# Mutating a minibinder against mycobacterial DoxX

The target was the DoxX protein from Mycobacteriaceae.

Target sequence: MKSKLKPSERWALFGGLALTVSGVAHLVCPPAFEPVNRLAFKDNIRAHVLINGSIEAALGLALLNSRTRRPALAATLAYLTYFNASLLHRQRALAN

Starting binder sequence: NEEEKERATFKLKFYKQQTFIIKKMIIEEFADDPGAKEAVEAAVALLEALMAIQEATIERVENQ

The predicted pose of the binder on its target:
């Protein structure tokens, strides 16, 4: 394959694949991700692992599809903000 | 507890990489819609600030 890809398409391939792999890993081996989700969430840890894995996999696949890439970018930003805000709140609560 | 902190640090690094990738994609993907581009760039800046605060919070707890 010798065609030149635009920078955004190369980044979409890396980002989409990474999210897809991360999401699938959550679904295949939930116990591996429960400790990190326990730091971000108080209750229903297994459910959070499975939900977050499904979201990440869906976002990764959507990023790989050029027709859905724009809404997938917005959704990925919303997801990252949600998870990091929850992690920050939990971490600040633990510091007290 | 140390294992949980290490996994949280790794997950944070992964999300920082994803945020960086998103910044690169926004430049070309939203070039035709300056309003949407500005909104998404503002969201990225907010997320970066949140992650910086989170990183400083984690470091402060570890040093107590």
């Amino acid at each position: 394959m010798k065609s030149k890809l635009k920078p955004s398409e190369r980044w979409a391939l890396f980002g989409g694949l990474a999210l897809t792999v991360s999401g699938v890993a959550h679904l295949v081996c939930p116990p591996a991700f429960e400790p990190v989700n326990r730091l971000a969430f108080k209750d229903n840890i297994r459910a959070h692992v499975l939900i977050n894995g499904s979201i990440e996999a869906a976002l990764g696949l959507a990023l790989l599809n050029s027709r859905t890439r724009r809404p997938a970018l917005a959704a990925t930003l919303a997801y990252l903000t949600y998870f990091n805000a929850s992690l920050l709140h939990r971490q600040r609560a633990l510091a007290n | 507890n140390e294992e949980e902190k290490e996994r949280a640090t790794f997950k944070l690094k992964f999300y920082k990489q994803q945020t960086f990738i998103i910044k690169k994609m926004i430049i070309e993907e939203f070039a035709d819609d300056p309003g949407a581009k500005e909104a998404v760039e503002a969201a990225v800046a907010l997320l970066e600030a949140l992650m910086a605060i989170q990183e400083a919070t984690i470091e402060r707890v570890e040093n107590q």

All structures and binding outcomes described here were computed, not measured.

## Around target W11 and R38

The first variant was K24->Q, on binder helix 1, where the lysine lay against target W11. Predicted binding after the mutation was essentially unchanged, so the starting design remained the parent sequence. Glutamine also rested on W11, which suggests that this contact did not need a positive charge.

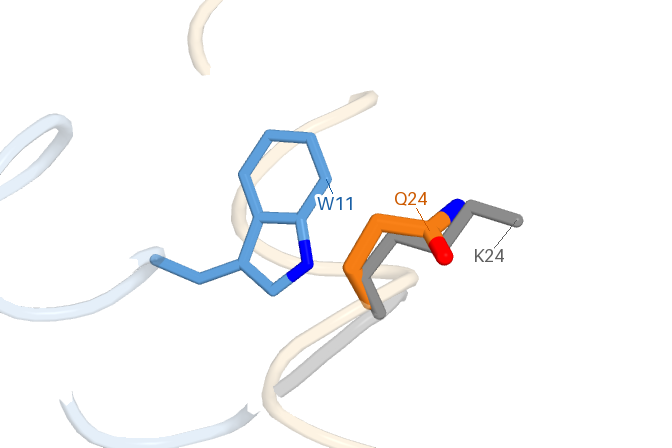
K24->Q beside target W11, with the old side chain in gray, the new one in orange and the target in blue. In every panel, a dashed line is a polar contact in that particular model; a bond that most other predictions lack is treated as absent in the text.

F20->M replaced another binder residue touching target W11. With methionine swapped in, the binder was expected to bind much like the parent sequence, and F20 stayed. Methionine made no lasting target contact, so the pairing of aromatic rings had probably contributed little.

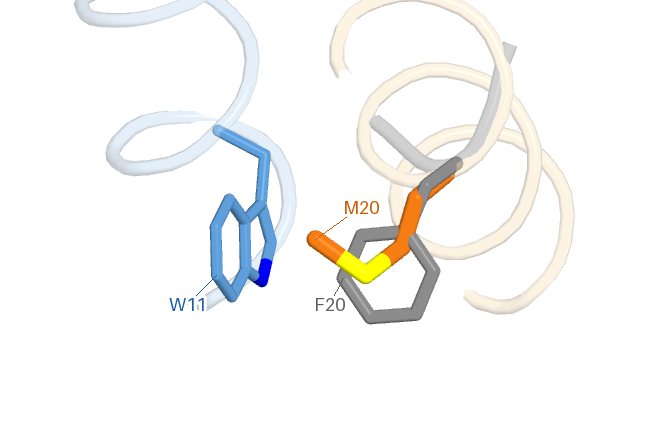
F20->M with target W11.

E4->D shortened an acid near the binder's N-terminus that formed a salt bridge with target R38 and leaned on target P35 and L39. Against the parent sequence, the prediction was a tie, and the variant was set aside. Aspartate kept only the salt bridge, which may have been the useful part of this contact.

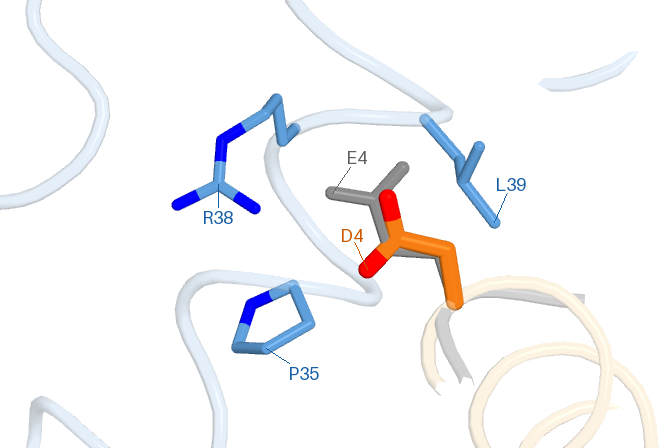
E4->D with target P35, R38 and L39.

## The surfaces at target L77 and G15

V40->M changed a valine on binder helix 2 that sat against target L77. It produced far looser predicted binding and was dropped. The complex had no reliable modelled arrangement, so the new contacts were unknown. A long, flexible side chain may have fitted poorly in place of compact valine.

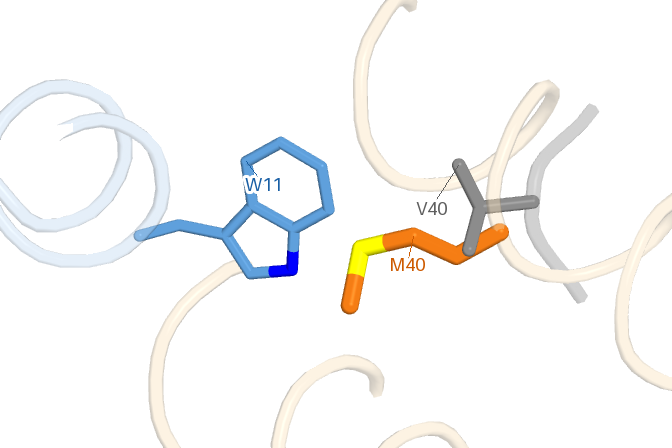
V40->M with target W11, the old binder overlaid on the new pose.

In A43->Y + L47->F, binder A43 had only grazed target L77, while binder L47 had nestled against target L80, T81 and N84. This variant was predicted to associate less readily than the parent sequence and was not kept. Its placement was uncertain. The aromatic rings may have crowded this face, but neither mutation was tested alone.

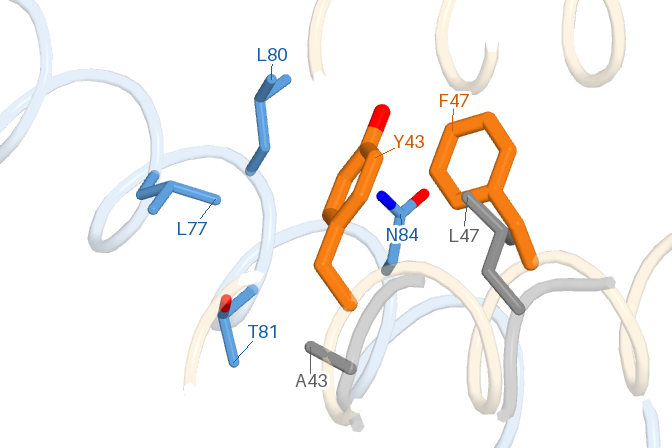
A43->Y + L47->F with target L77, L80, T81 and N84, the old binder overlaid on the new pose.

Next came I21->Y + E28->Y. Binder I21 had touched target W11 and G15, and binder E28 had hydrogen-bonded to the side chain and backbone of target S8. Computed binding after the pair was reduced, and both were discarded. No dependable pose emerged, so excess bulk was only a possible cause.

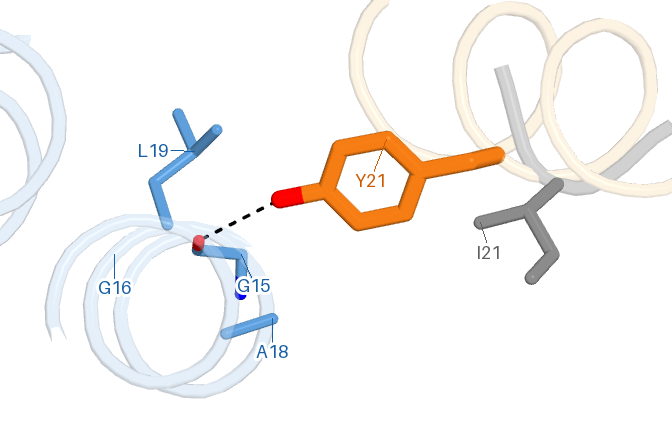
I21->Y with target G15, G16, A18 and L19, the old binder overlaid on the new pose.

## The early turns of helix 1

K11->N + Y15->Q replaced two large binder residues with amides. K11 had a salt bridge to target E56, a hydrogen bond to target H26 and contact with target V36 and F83. Y15 had hydrogen-bonded to target E56 and Y79 and lain against target L80 and F83. With both swapped in, the design was a stronger predicted binder and became the parent sequence.

Binder N11 still touched V36, while binder Q15 retained L80 and F83 and added a hydrogen bond to target N84. Smaller side chains may have let the helix seat more comfortably despite the lost polar bonds, though the credit could not be divided between them.

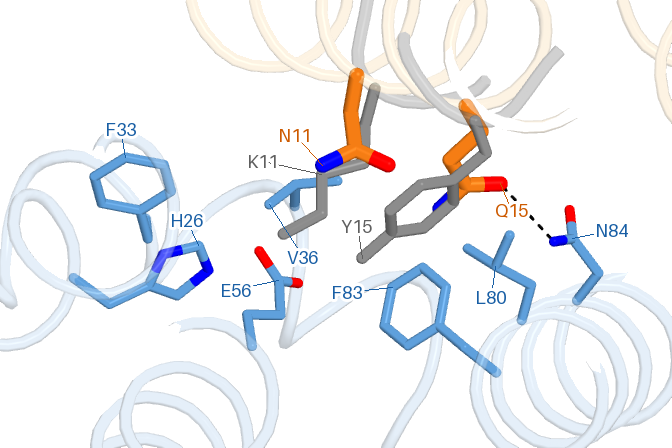
K11->N + Y15->Q with target H26, F33, V36, E56, L80, F83 and N84.

E4->D was then tried on this parent sequence, where the glutamate touched target P35 and paired with target R38. The predicted advantage went to the variant by a wide margin, and it was carried forward. Aspartate had the same partners, so the contacts did not explain the gain. Since this mutation had been neutral earlier, its value apparently depended on the changes at binder positions 11 and 15.

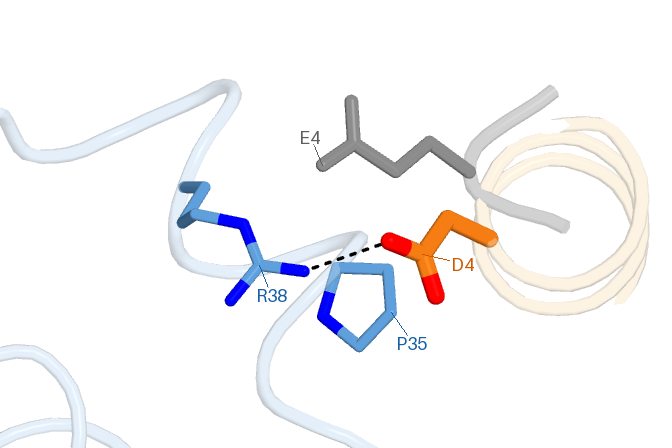
E4->D with target P35 and R38.

N11->Y + K24->Q altered the binder asparagine beside target F33 and V36, along with the lysine on target W11. The pair produced much looser modelled binding and was rejected. Tyrosine touched target V36 and F83, and glutamine stayed on W11, but binder A8 and L12 lost V36, and A8 also lost target P35. The ring may have propped the helix away. That would fit the earlier neutrality of K24->Q, although that result came from a different parent sequence.

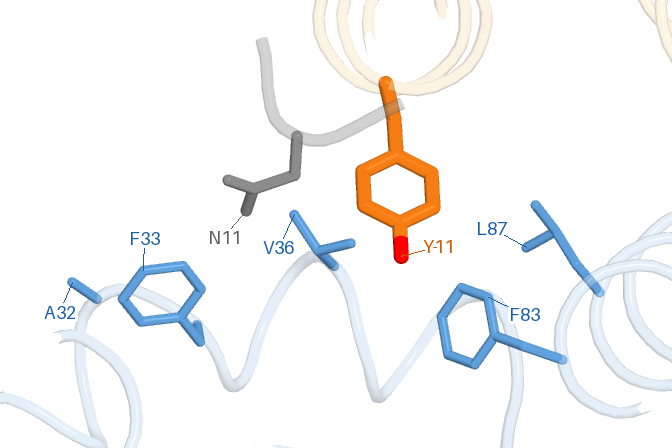
N11->Y with target A32, F33, V36, F83 and L87.

## The patches at target L73 and P35

M25->D changed a binder methionine lodged among target W11, A12, R69 and L73. The variant was predicted to associate far less readily, and M25 was retained. The binder could not be placed with confidence. Even with an arginine nearby, this largely nonpolar site probably penalized a short, charged side chain that prefers to stay hydrated.

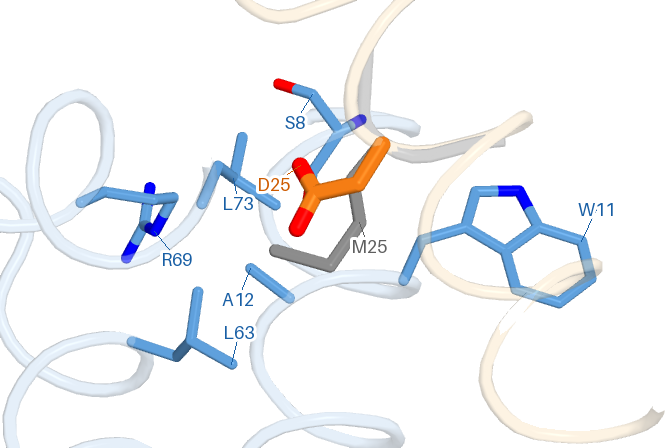
M25->D with target S8, W11, A12, L63, R69 and L73.

E29->D shortened a binder glutamate that lay along target R69, R70 and L73, with a salt bridge and a backbone hydrogen bond to R70. Predicted binding was sharply reduced, so E29 stayed. Aspartate kept the backbone bond and found a hydrogen bond to target S8, but lost the salt bridge and the packing. The charge seemingly needed glutamate's reach to be useful.

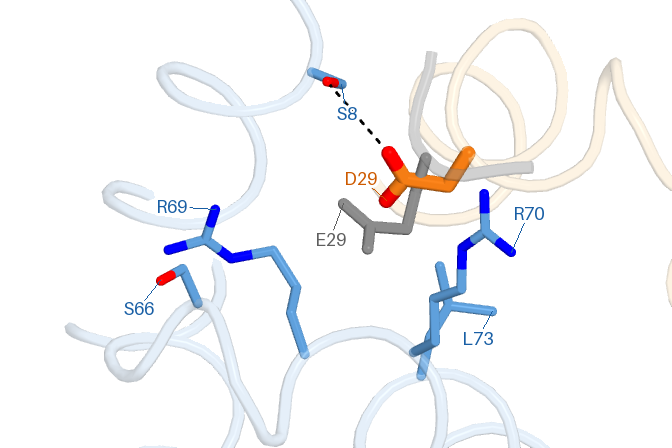
E29->D with target S8, S66, R69, R70 and L73.

R7->A trimmed a binder arginine resting on target A32 and P35. With alanine swapped in, the design ended up a much weaker predicted binder and was dropped. Alanine touched target P35 and V36, but the A32 contact disappeared, and binder A8 lost P35 and V36. Arginine had made no salt bridge to the target, so its long side chain probably served as a packing surface that helped position the helix.

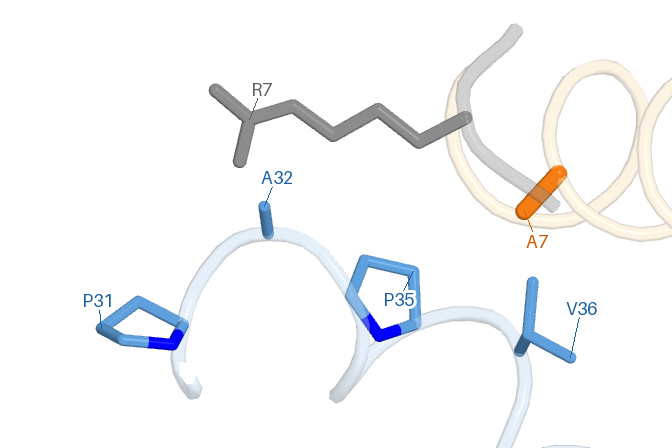
R7->A with target P31, A32, P35 and V36.

## The middle and end of helix 1

Q18->E put a charge on a binder residue that had only brushed target G15, A18 and L19. The computed comparison strongly favored the variant, which became the parent sequence. Glutamate settled against L19 but also lay close to target E56, where like charges would ordinarily repel. Elsewhere, binder A8 gained target L39, binder T19 gained target L80 and binder M25 gained target L63, while binder F14, I21 and I22 gave up some contact. A shift in the seating of the helix may have helped, but the local chemistry offered no clear explanation.

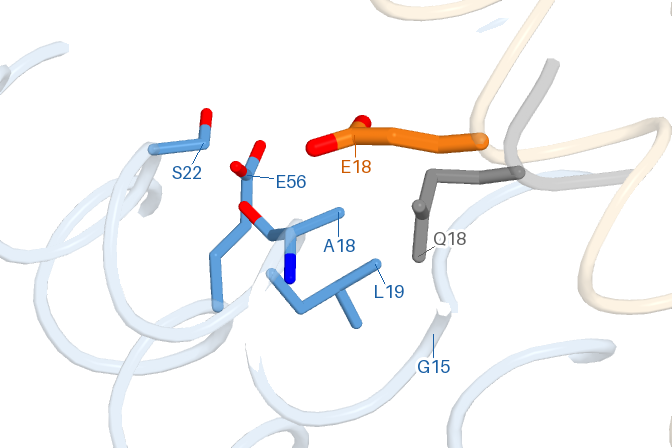
Q18->E with target G15, A18, L19, S22 and E56.

F30->D replaced a binder ring lying against target R70. It produced far looser predicted binding, and F30 was kept. Aspartate formed no salt bridge with the arginine, nor any other persistent target contact. Aromatic rings pack well against arginine, and an opposite charge apparently could not substitute for that surface.

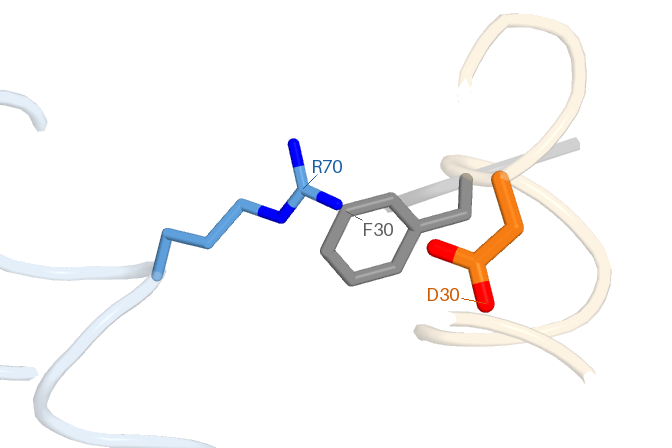
F30->D with target R70.

E28->F changed a binder glutamate that by now touched target P7, S8 and W11. The variant was expected to associate about as readily as the parent sequence and was not adopted. Phenylalanine had the same neighbors, suggesting that charge mattered little here. Tolerance of a ring also hinted, without proof, that I21->Y had been the problem in the earlier double tyrosine variant.

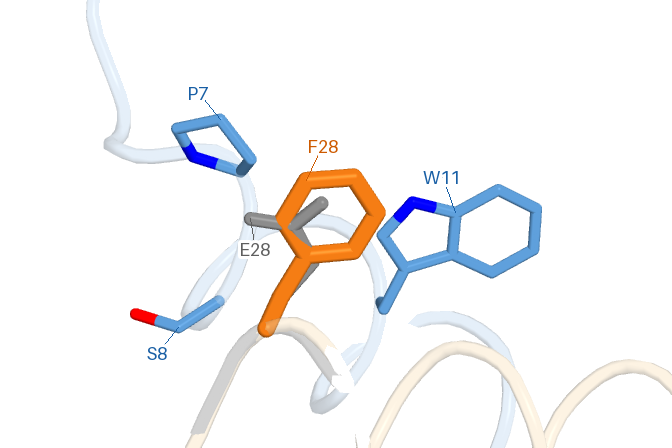
E28->F with target P7, S8 and W11.

## Around target L80, N84 and V36

L50->S changed a leucine on binder helix 2 that covered target L80, T81 and N84. Modelled binding was greatly reduced, and the leucine stayed. The resulting pose was too uncertain to interpret, but small, polar serine presumably could not replace that hydrophobic packing.

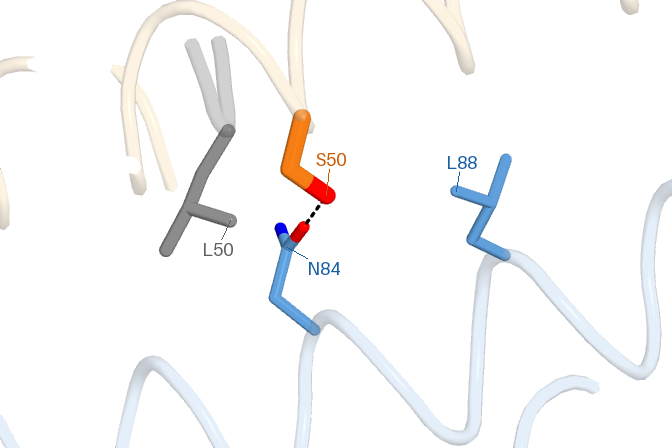
L50->S with target N84 and L88, the old binder overlaid on the new pose.

E18->L removed the binder acid that touched target L19 and sat near target E56. With leucine swapped in, the design was a far weaker predicted binder, so E18 remained. Leucine contacted target L19 and L80. Binder F14, I21 and I22 regained their former contacts, while binder A8 lost target L39 and binder T19 lost L80. This partly reversed the changes seen with Q18->E, supporting the idea that glutamate favored a seating that neither glutamine nor leucine did.

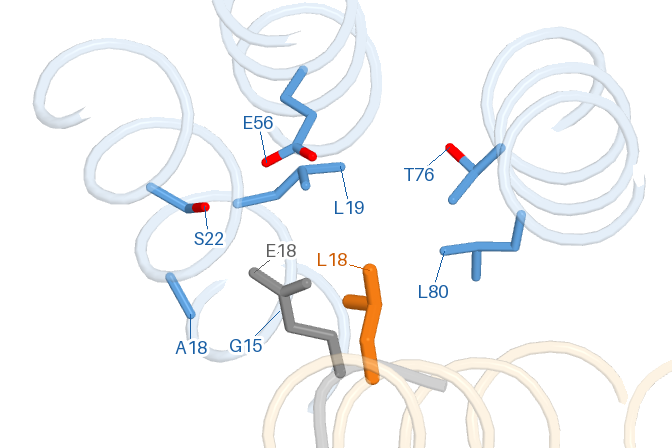
E18->L with target G15, A18, L19, S22, E56, T76 and L80.

In R7->K + Q15->L, binder R7 had rested on target A32 and P35, and binder Q15 had touched target L80 and F83 while hydrogen-bonding to target N84. The parent sequence held a large predicted advantage and was retained. Lysine kept only P35, and leucine only F83. Losing A32 echoed R7->A, but either mutation could have been responsible.

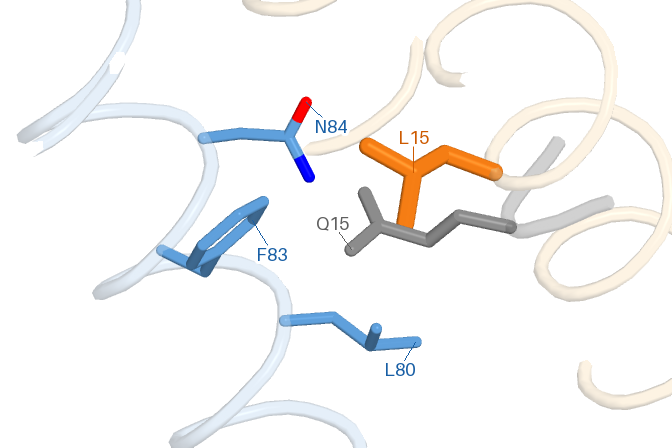
Q15->L with target L80, F83 and N84.

N11->I replaced a binder asparagine that touched target F33 and V36 and hydrogen-bonded to the backbone of target A32. It produced roughly equivalent computed binding, and N11 stayed. Isoleucine preserved the packing without the hydrogen bond, suggesting that size mattered more than polarity. Binder Q15 also lost its hydrogen bond to target N84, while binder Q54 gained one there, perhaps in compensation.

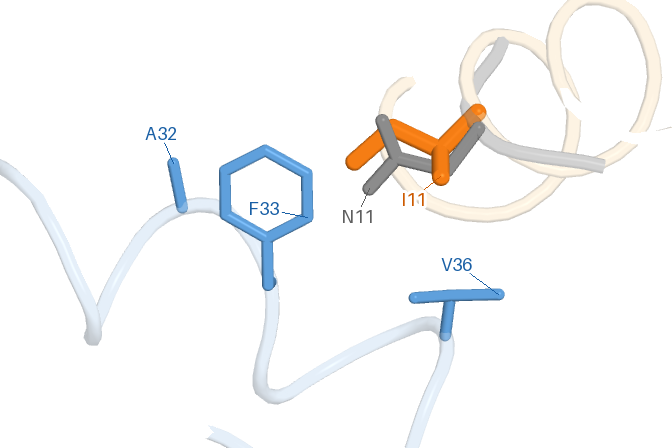
N11->I with target A32, F33 and V36.

## The whole interface

The best design carried E4->D + K11->N + Y15->Q + Q18->E. It was predicted to bind far better than the starting design, with a confidently modelled interface.

Final binder sequence: NEEDKERATFNLKFQKQETFIIKKMIIEEFADDPGAKEAVEAAVALLEALMAIQEATIERVENQ

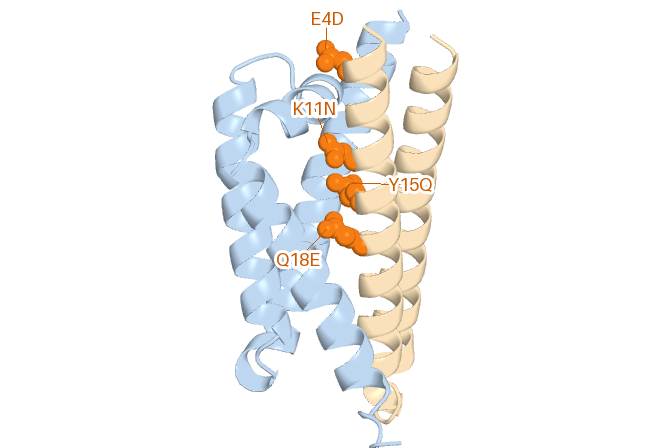
The final complex, with the target in pale blue, the binder in pale orange and side chains that differ from the start as orange spheres.

The predictions favored a binder that covered the target's largely nonpolar helices with well-fitted side chains. That meant methionine at binder position 25, between target W11 and L73, and leucine at 50, against target L80, T81 and N84. At target R70, they favored a full-length glutamate at binder position 29 and an aromatic ring at 30.

Along helix 1, the preferred binder residues were arginine at 7 against target A32 and P35, a medium-sized asparagine or isoleucine at 11 together with glutamine at 15, and glutamate at 18 despite the nearby target E56. Aspartate at binder position 4, paired with target R38, helped only after 11 and 15 had changed. Binder positions 20, 24 and 28 tolerated the single mutations tried.

The predictions argued against short polar residues at binder positions 25, 30 and 50, shortening at 7 or 29, leucine at 18 and methionine at 40. New aromatic rings at 11, 21, 43 and 47 also appeared in disfavored variants, though each was tested only alongside another mutation.